Researcher: The target is the cystatin-like cysteine protease inhibitor EPIC1 from Phytophthora: MTFLRPILALLAATALVTTSAQVDGGYSKKEVTPEDMELLQKAQSNVSAYNSDVTSRICYLKVDSLETQVVSGENYKFHVSGCSVNSDNELGGCANQNCESSKYDIVIYSQSWTNTLEVTSITPVK

The starting nanobody, numbered sequentially along its chain, is: QVQLVESGGGSAQPGGSLRLSCAVSGSTFTTLAMGWFRQAPGKQRELVARIYTDFGFKNYADSVKGRFTISRDNGWNTVYLQSNSLKPEDSAVYYCNVLLEREDKDRIYGYWGQGTQVTVSS

Structure prediction before any mutation:
Amino acid sequence: MTFLRPILALLAATALVTTSAQVDGGYSKKEVTPEDMELLQKAQSNVSAYNSDVTSRICYLKVDSLETQVVSGENYKFHVSGCSVNSDNELGGCANQNCESSKYDIVIYSQSWTNTLEVTSITPVK
Amino acid sequence: QVQLVESGGGSAQPGGSLRLSCAVSGSTFTTLAMGWFRQAPGKQRELVARIYTDFGFKNYADSVKGRFTISRDNGWNTVYLQSNSLKPEDSAVYYCNVLLEREDKDRIYGYWGQGTQVTVSS
């Protein structure tokens, strides 16, 4: 007397909603801290930290606001008032410039566990 | 018109201290930053210290970190540089610098003092 029962596996593999894995989820506002200002100065004053596609050269006069975005690491978008400069020696916080200020967005990628800082874009804002 | 008046320069022995002051007058602007630069004979003018009104951020040259302290009064009318543990290499003309913003023009102006000599004996 042997009884065999087929097992119906009704567990549909729910296609897990990982469809948002590469969604550029937007930035969240962050209060600016002294540590954030150190990050900005360290990266933006150092042309060796610039992505090769970044050709804008500015100095910042003030940080108007900060947003962050979680990736594999963190993107920092600094909304700054700043000025165009003519040399890499003038990057970072403005020092000697008489200038008409403009608005710029500076994006810095940070990955703290590898000590990575990269300026990935500097974009004029209308 | 904006005027900058520097004081506190002079001579010091190695390991000594000086306190530089820079008073800003005539301003109808918003102060963005105040600071100190220096220039030794035959050298380029270099940043010593700068303080920004935003977030209390202070920037120092590596050569002075831990020895010099920048500060200001509550009204942002006077900036100070407390220069401790002075070395002969600190001998230079020290220049006050301020960055001011005009709201009506959305323009930033940099102003320089005439300089004050700091001499540290060798």
């Amino acid at each position: 007397m042997t009884f065999l029962r087929p097992i119906l596996a009704l567990l549909a593999a729910t296609a897990l909603v990982t469809t948002s894995a590469q969604v550029d989820g937007g930035y969240s506002k962050k209060e600016v801290t002294p540590e954030d200002m150190e990050l900005l100065q360290k990266a933006q004053s150092n042309v060796s930290a610039y992505n090769s596609d970044v050709t804008s050269r500015i100095c910042y006069l003030k940080v108007d606001s900060l947003e962050t975005q979680v990736v594999s690491g963190e993107n920092y978008k600094f909304h700054v008032s700043g000025c165009s400069v003519n040399s890499d020696n003038e990057l970072g916080g403005c020092a000697n410039q008489n200038c008409e200020s403009s608005k710029y967005d500076i994006v810095i990628y940070s990955q703290s566990w590898t000590n990575t800082l990269e300026v990935t874009s500097i974009t004029p804002v209308k | 018109q904006v005027q900058l008046v520097e004081s506190g320069g002079g001579s010091a022995q190695p390991g000594g201290s000086l306190r530089l002051s820079c008073a800003v007058s005539g301003s109808t602007f918003t102060t963005l930053a105040m600071g100190w630069f220096r220039q030794a004979p035959g050298k380029q003018r270099e940043l010593v210290a700068r303080i920004y009104t935003d977030f209390g951020f202070k920037n120092y040259a590596d050569s002075v970190k831990g020895r010099f302290t920048i500060s200001r009064d509550n009204g942002w009318n006077t900036v100070y540089l407390q220069s401790n543990s002075l070395k002969p290499e600190d001998s230079a003309v020290y220049y006050c610098n301020v960055l001011l913003e005009r709201e009506d023009k959305d323009r930033i102006y940099g102003y320089w003092g005439q300089g004050t000599q700091v001499t540290v004996s060798s």

Modeller: Every structure and effect here comes from a computed prediction, not a measurement.

Researcher: What does tyrosine in place of Gly110, in the nanobody's CDR3, do?

Modeller: That mutant comes out behind the starting design in the prediction. Neither has a reliable pose on the target, so contacts cannot explain the difference. Glycine stays.

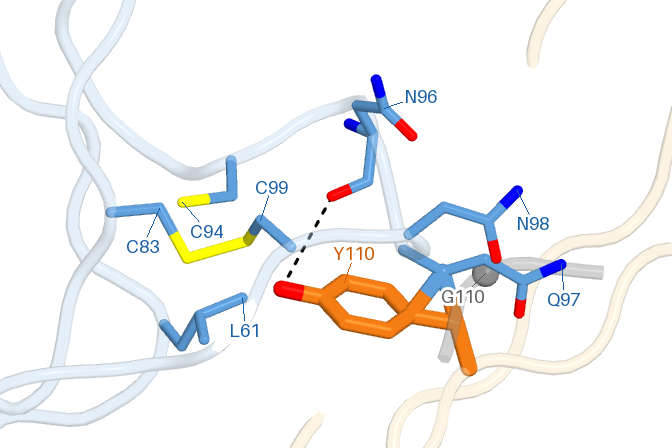
Tyrosine in place of Gly110 near target Leu61, Cys94 and Asn96 to Cys99, with the old side chain gray, the new one orange and target residues blue. Only one of the repeated predictions is pictured each time, with dashes for its possible hydrogen bonds; the description keeps to bonds found in a majority of the models.

Researcher: What about glutamate in place of Phe55 in CDR2, with glutamine in place of Asn97 and serine in place of Asp106 in CDR3?

Modeller: This also falls behind. The pose remains uncertain, and no single substitution can be blamed. All three are dropped.

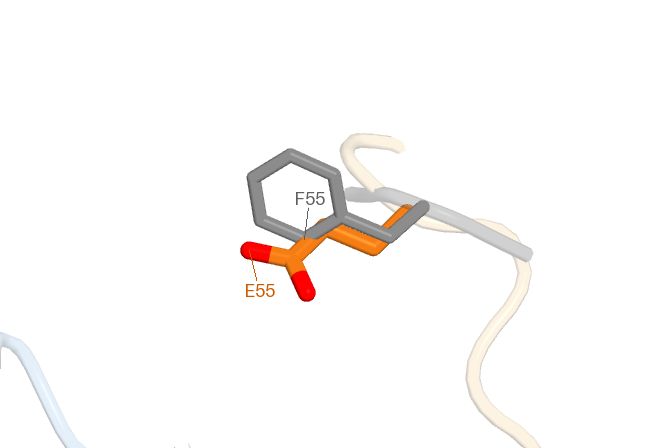
Glutamate in place of Phe55, with the old binder laid onto the new pose and no target residue close enough to draw.

Researcher: And tyrosine in place of Phe55, alone?

Modeller: It comes out far ahead in the prediction and becomes the current lead. A definite pose appears, with the ring against the target's Val32, Met37 and Val63, and a hydrogen bond to the Val63 backbone. Tyrosine adds only a hydroxyl, so this spot seems to suit a hydrophobic ring with a polar anchor.

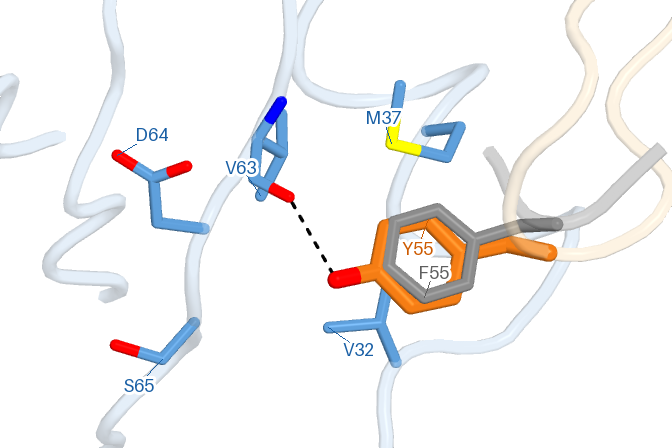
Tyrosine in place of Phe55, with target Val32, Met37, Val63, Asp64 and Ser65.

Researcher: How does proline in place of Phe57, also in CDR2, fare?

Modeller: It lands far behind the current lead. Phenylalanine rests on Met37 and Glu38 of the target's helix, whereas the proline mutant has no dependable pose. Losing the aromatic ring, constraining the backbone, or both could be responsible.

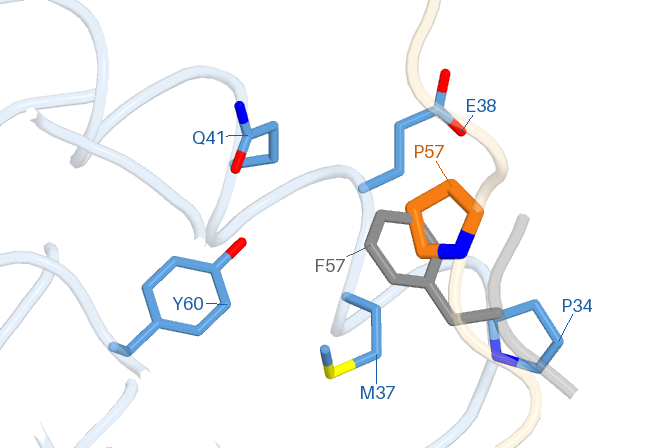
Proline in place of Phe57, with target Pro34, Met37, Glu38, Gln41 and Tyr60.

Researcher: And tyrosine in place of Phe57?

Modeller: The prediction puts it ahead, and it is carried forward. The ring keeps both helix contacts and adds a hydrogen bond to the target's Glu38, whose carboxylate is a natural partner for a hydroxyl. Elsewhere, nanobody Arg107 now lies against target Cys99, so the new bond may not be the whole reason.

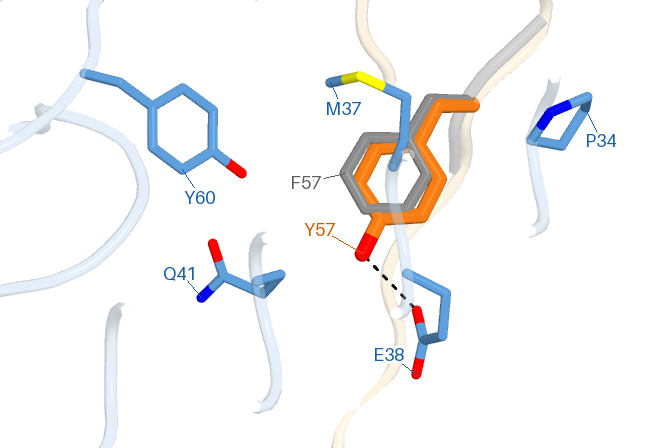
Tyrosine in place of Phe57, with target Pro34, Met37, Glu38, Gln41 and Tyr60.

Researcher: What happens with serine in place of Asp54 in CDR2?

Modeller: This mutant comes out far behind. Aspartate only grazes the target's Lys62, and serine makes no lasting contact. Nanobody Asn97 also loses its packing and backbone hydrogen bond with target Ala95. So faint a local contact hardly explains the drop, which may reflect a wider disturbance.

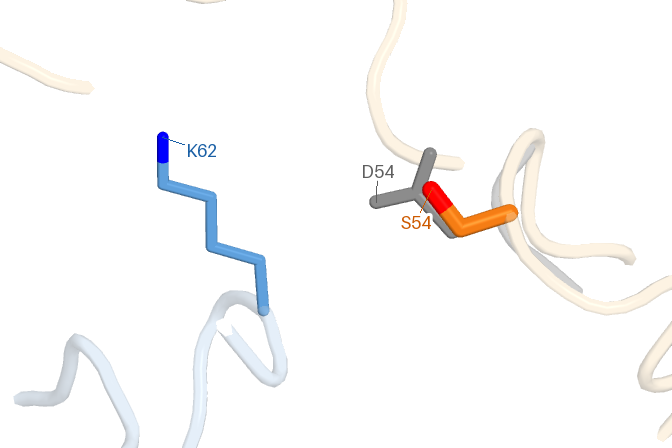
Serine in place of Asp54, with target Lys62.

Researcher: What about threonine in place of Gly56, in the same loop?

Modeller: It trails far behind in the prediction. Both residues merely brush the target's Pro34, but CDR3 loses two hydrogen bonds: Arg107 to target Asn98, and Ile108 to the backbone of target Cys99. Glycine may allow a turn that branched threonine strains, with effects across the interface.

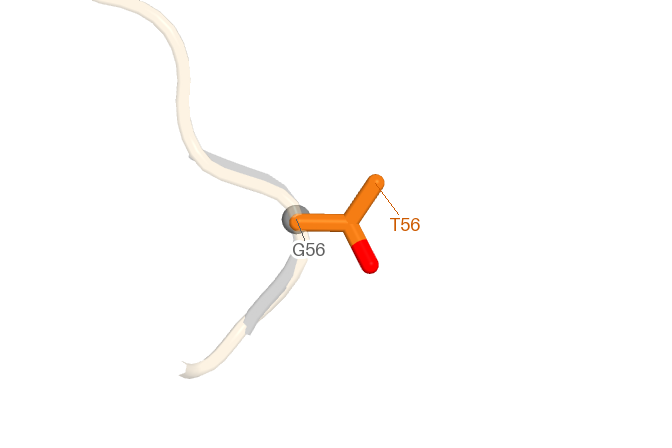
Threonine in place of Gly56, with no target residue close enough to draw.

Researcher: How does valine in place of Ile108 in CDR3 compare?

Modeller: It comes out ahead and is the new current lead. Like isoleucine, valine touches the target's Leu61 and pairs backbone to backbone with its Cys99. Nanobody Arg107 gains a hydrogen bond to the backbone of target Asn98, and framework Trp112 gains one to target Asn96. Perhaps the shorter side chain lets CDR3 settle better along this loop.

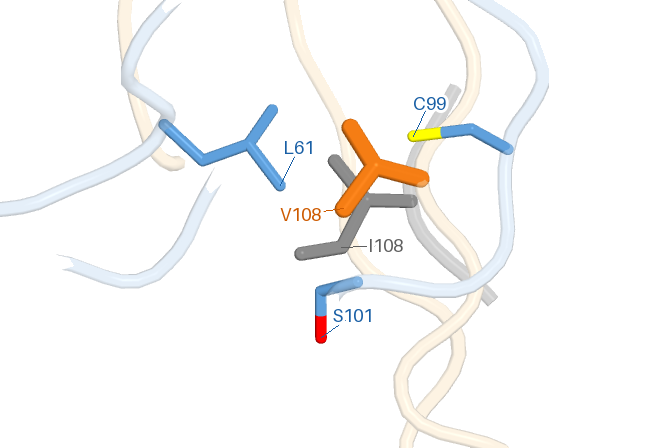
Valine in place of Ile108, with target Leu61, Cys99 and Ser101.

Researcher: Now take isoleucine in place of Ala33 in CDR1, serine in place of Asp54 in CDR2, and valine in place of Leu99 in CDR3.

Modeller: Together they come out ahead, and all three join the current lead. Ile33 reaches the target's Gly93, where alanine had no stable contact. Ser54 lies against target Lys62 and hydrogen-bonds to the Val63 backbone. Val99 sits on target Ala95, whereas leucine touched Leu61 and Cys94.

Nanobody Leu32 and Tyr52 gain packing on the target's Leu61 and Gly93 respectively, and Tyr55 gains a hydrogen bond to its Asp64 backbone. In exchange, nanobody Phe37 leaves target Ala95, Tyr55 leaves target Met37, and nanobody Glu101 loses a salt bridge with target Lys62. This looks like a collective repacking, and no one substitution can take the credit. Ser54 alone fell far behind earlier, so its effect probably depends on its surroundings.

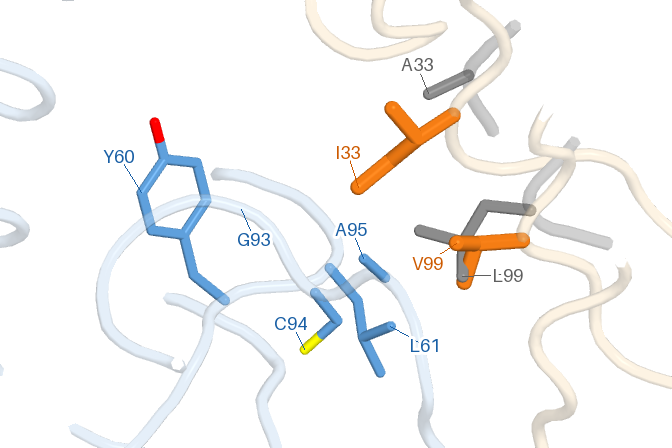
Valine in place of Leu99 and isoleucine in place of Ala33, with target Tyr60, Leu61, Gly93, Cys94 and Ala95.

Researcher: What if phenylalanine goes back in place of Tyr57?

Modeller: The prediction has it about level, so tyrosine stays. The hydrogen bond to target Glu38 disappears, but the ring still covers Met37 and Glu38 and adds Gln41. In this background the hydroxyl appears dispensable.

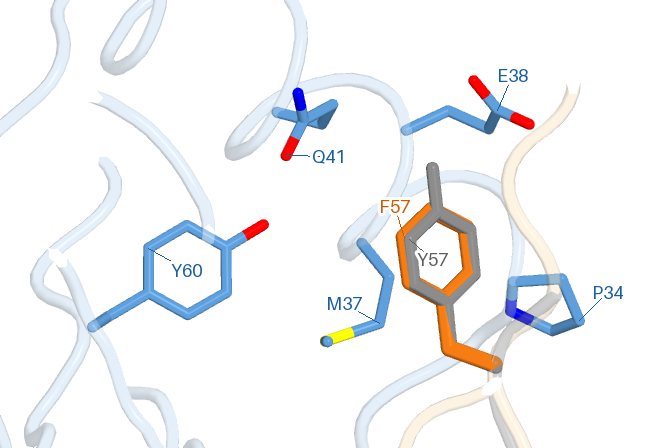
Phenylalanine in place of Tyr57, with target Pro34, Met37, Glu38, Gln41 and Tyr60.

Researcher: And tryptophan in place of Tyr57?

Modeller: Again roughly even, leaving the current lead unchanged. The larger ring spans the target's Pro34, Met37, Glu38 and Gln41, without the hydrogen bond. The helix seems to accept different aromatics, with no clear reward for extra size.

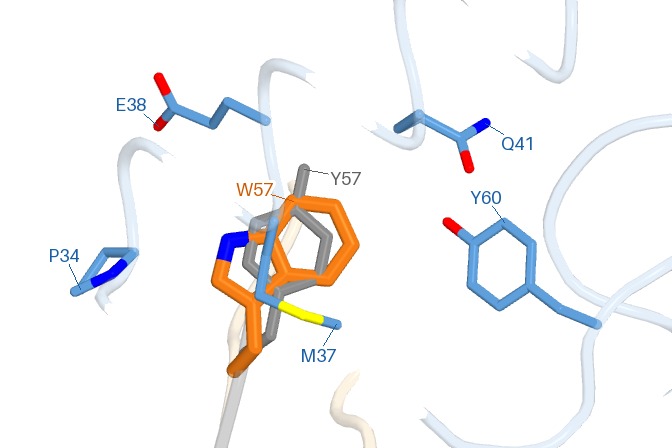
Tryptophan in place of Tyr57, with target Pro34, Met37, Glu38, Gln41 and Tyr60.

Researcher: What does glycine in place of Tyr55 do?

Modeller: That mutant ends up far behind. Tyrosine packs against the target's Val32 and Val63 and bonds to the backbone of Val63 and Asp64, while glycine only skims Val32, Thr33 and Pro34. The pose moves, and nanobody Ser54 comes off target Lys62, suggesting that tyrosine holds CDR2 in position.

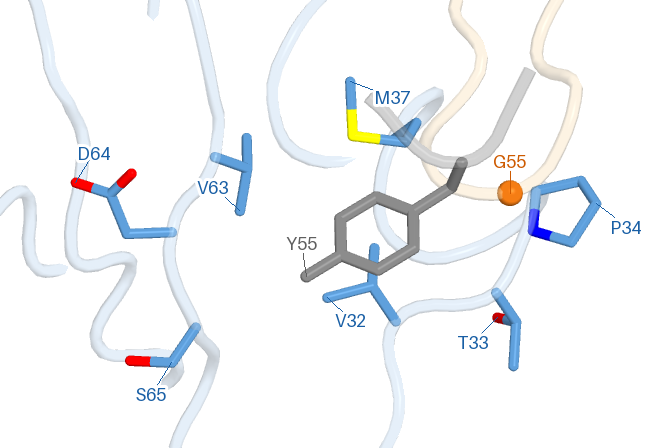
Glycine in place of Tyr55, with target Val32 to Pro34, Met37 and Val63 to Ser65.

Researcher: How about asparagine in place of Tyr57?

Modeller: The prediction places it far behind. Asparagine keeps target Met37 but loses Glu38, and the nanobody shifts. Its Ile33 leaves target Gly93, while its Arg50 and Ser54 lose hydrogen bonds to the backbone of target Cys94 and Val63 respectively. A small polar side chain apparently cannot replace a broad ring on this helix.

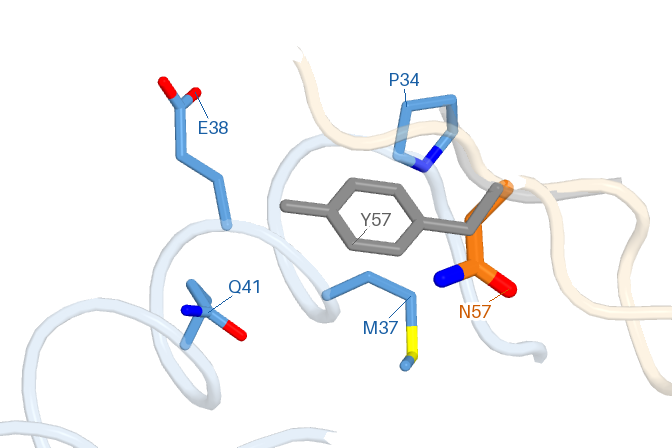
Asparagine in place of Tyr57, with target Pro34, Met37, Glu38 and Gln41.

Researcher: And phenylalanine in place of Tyr109 in CDR3?

Modeller: It comes out about level and is not kept. Either ring rests on the target's Asn98, so the hydroxyl seems to add little.

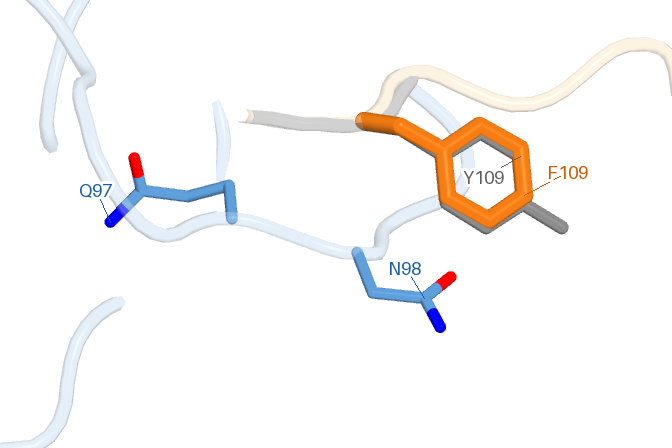
Phenylalanine in place of Tyr109, with target Gln97 and Asn98.

Researcher: What about arginine in place of Tyr55?

Modeller: This one falls far behind, with no trustworthy pose. Arginine can donate hydrogen bonds, but its flexible, charged side chain is probably a poor substitute for a ring against the target's Val32 and Val63.

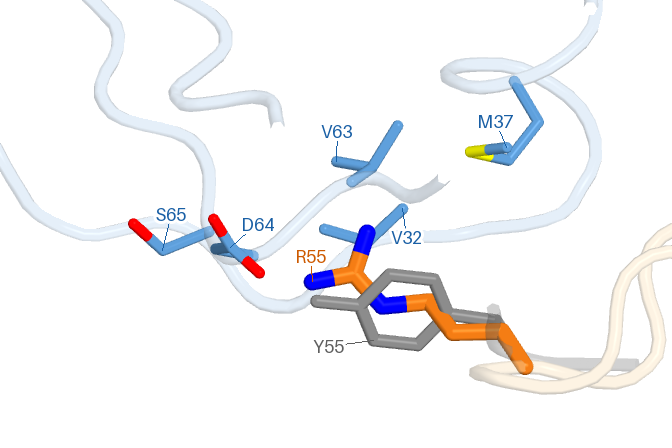
Arginine in place of Tyr55, laid onto the earlier design's pose, with target Val32, Met37 and Val63 to Ser65.

Researcher: Which design is best overall?

Modeller: The current lead, carrying Ile33, Ser54, Tyr55, Tyr57, Val99 and Val108. It comes out far ahead of the start, with a confidently predicted interface. Its sequence is: QVQLVESGGGSAQPGGSLRLSCAVSGSTFTTLIMGWFRQAPGKQRELVARIYTSYGYKNYADSVKGRFTISRDNGWNTVYLQSNSLKPEDSAVYYCNVVLEREDKDRVYGYWGQGTQVTVSS

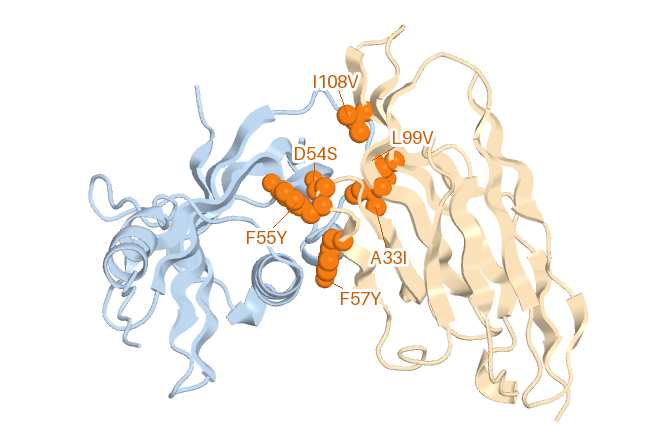
The final complex, with the target pale blue, the binder pale orange and side chains that differ from the start as orange spheres.

Researcher: So what does this target want from a binder?

Modeller: The predictions favor two aromatic anchors in CDR2. Position 55 suits tyrosine, which combines packing on target Val32 and Val63 with hydrogen bonds to the target's backbone. Position 57 needs a ring on target Met37 and Glu38, and tyrosine, phenylalanine or tryptophan serves in the final design.

They also favor following the target's loop from Gly93 to Cys99. Nanobody Arg50, Asn97, Arg107, Val108, Gly110 and Trp112 hydrogen-bond along it, mostly to its backbone. Valine is preferred to isoleucine at 108, and either tyrosine or phenylalanine fits at 109. Ile33, Ser54 and Val99 are supported only as a set.

The predictions argue against glycine or arginine at 55, proline or asparagine at 57, threonine at 56, Ser54 alone and, on weaker structural evidence, tyrosine at 110.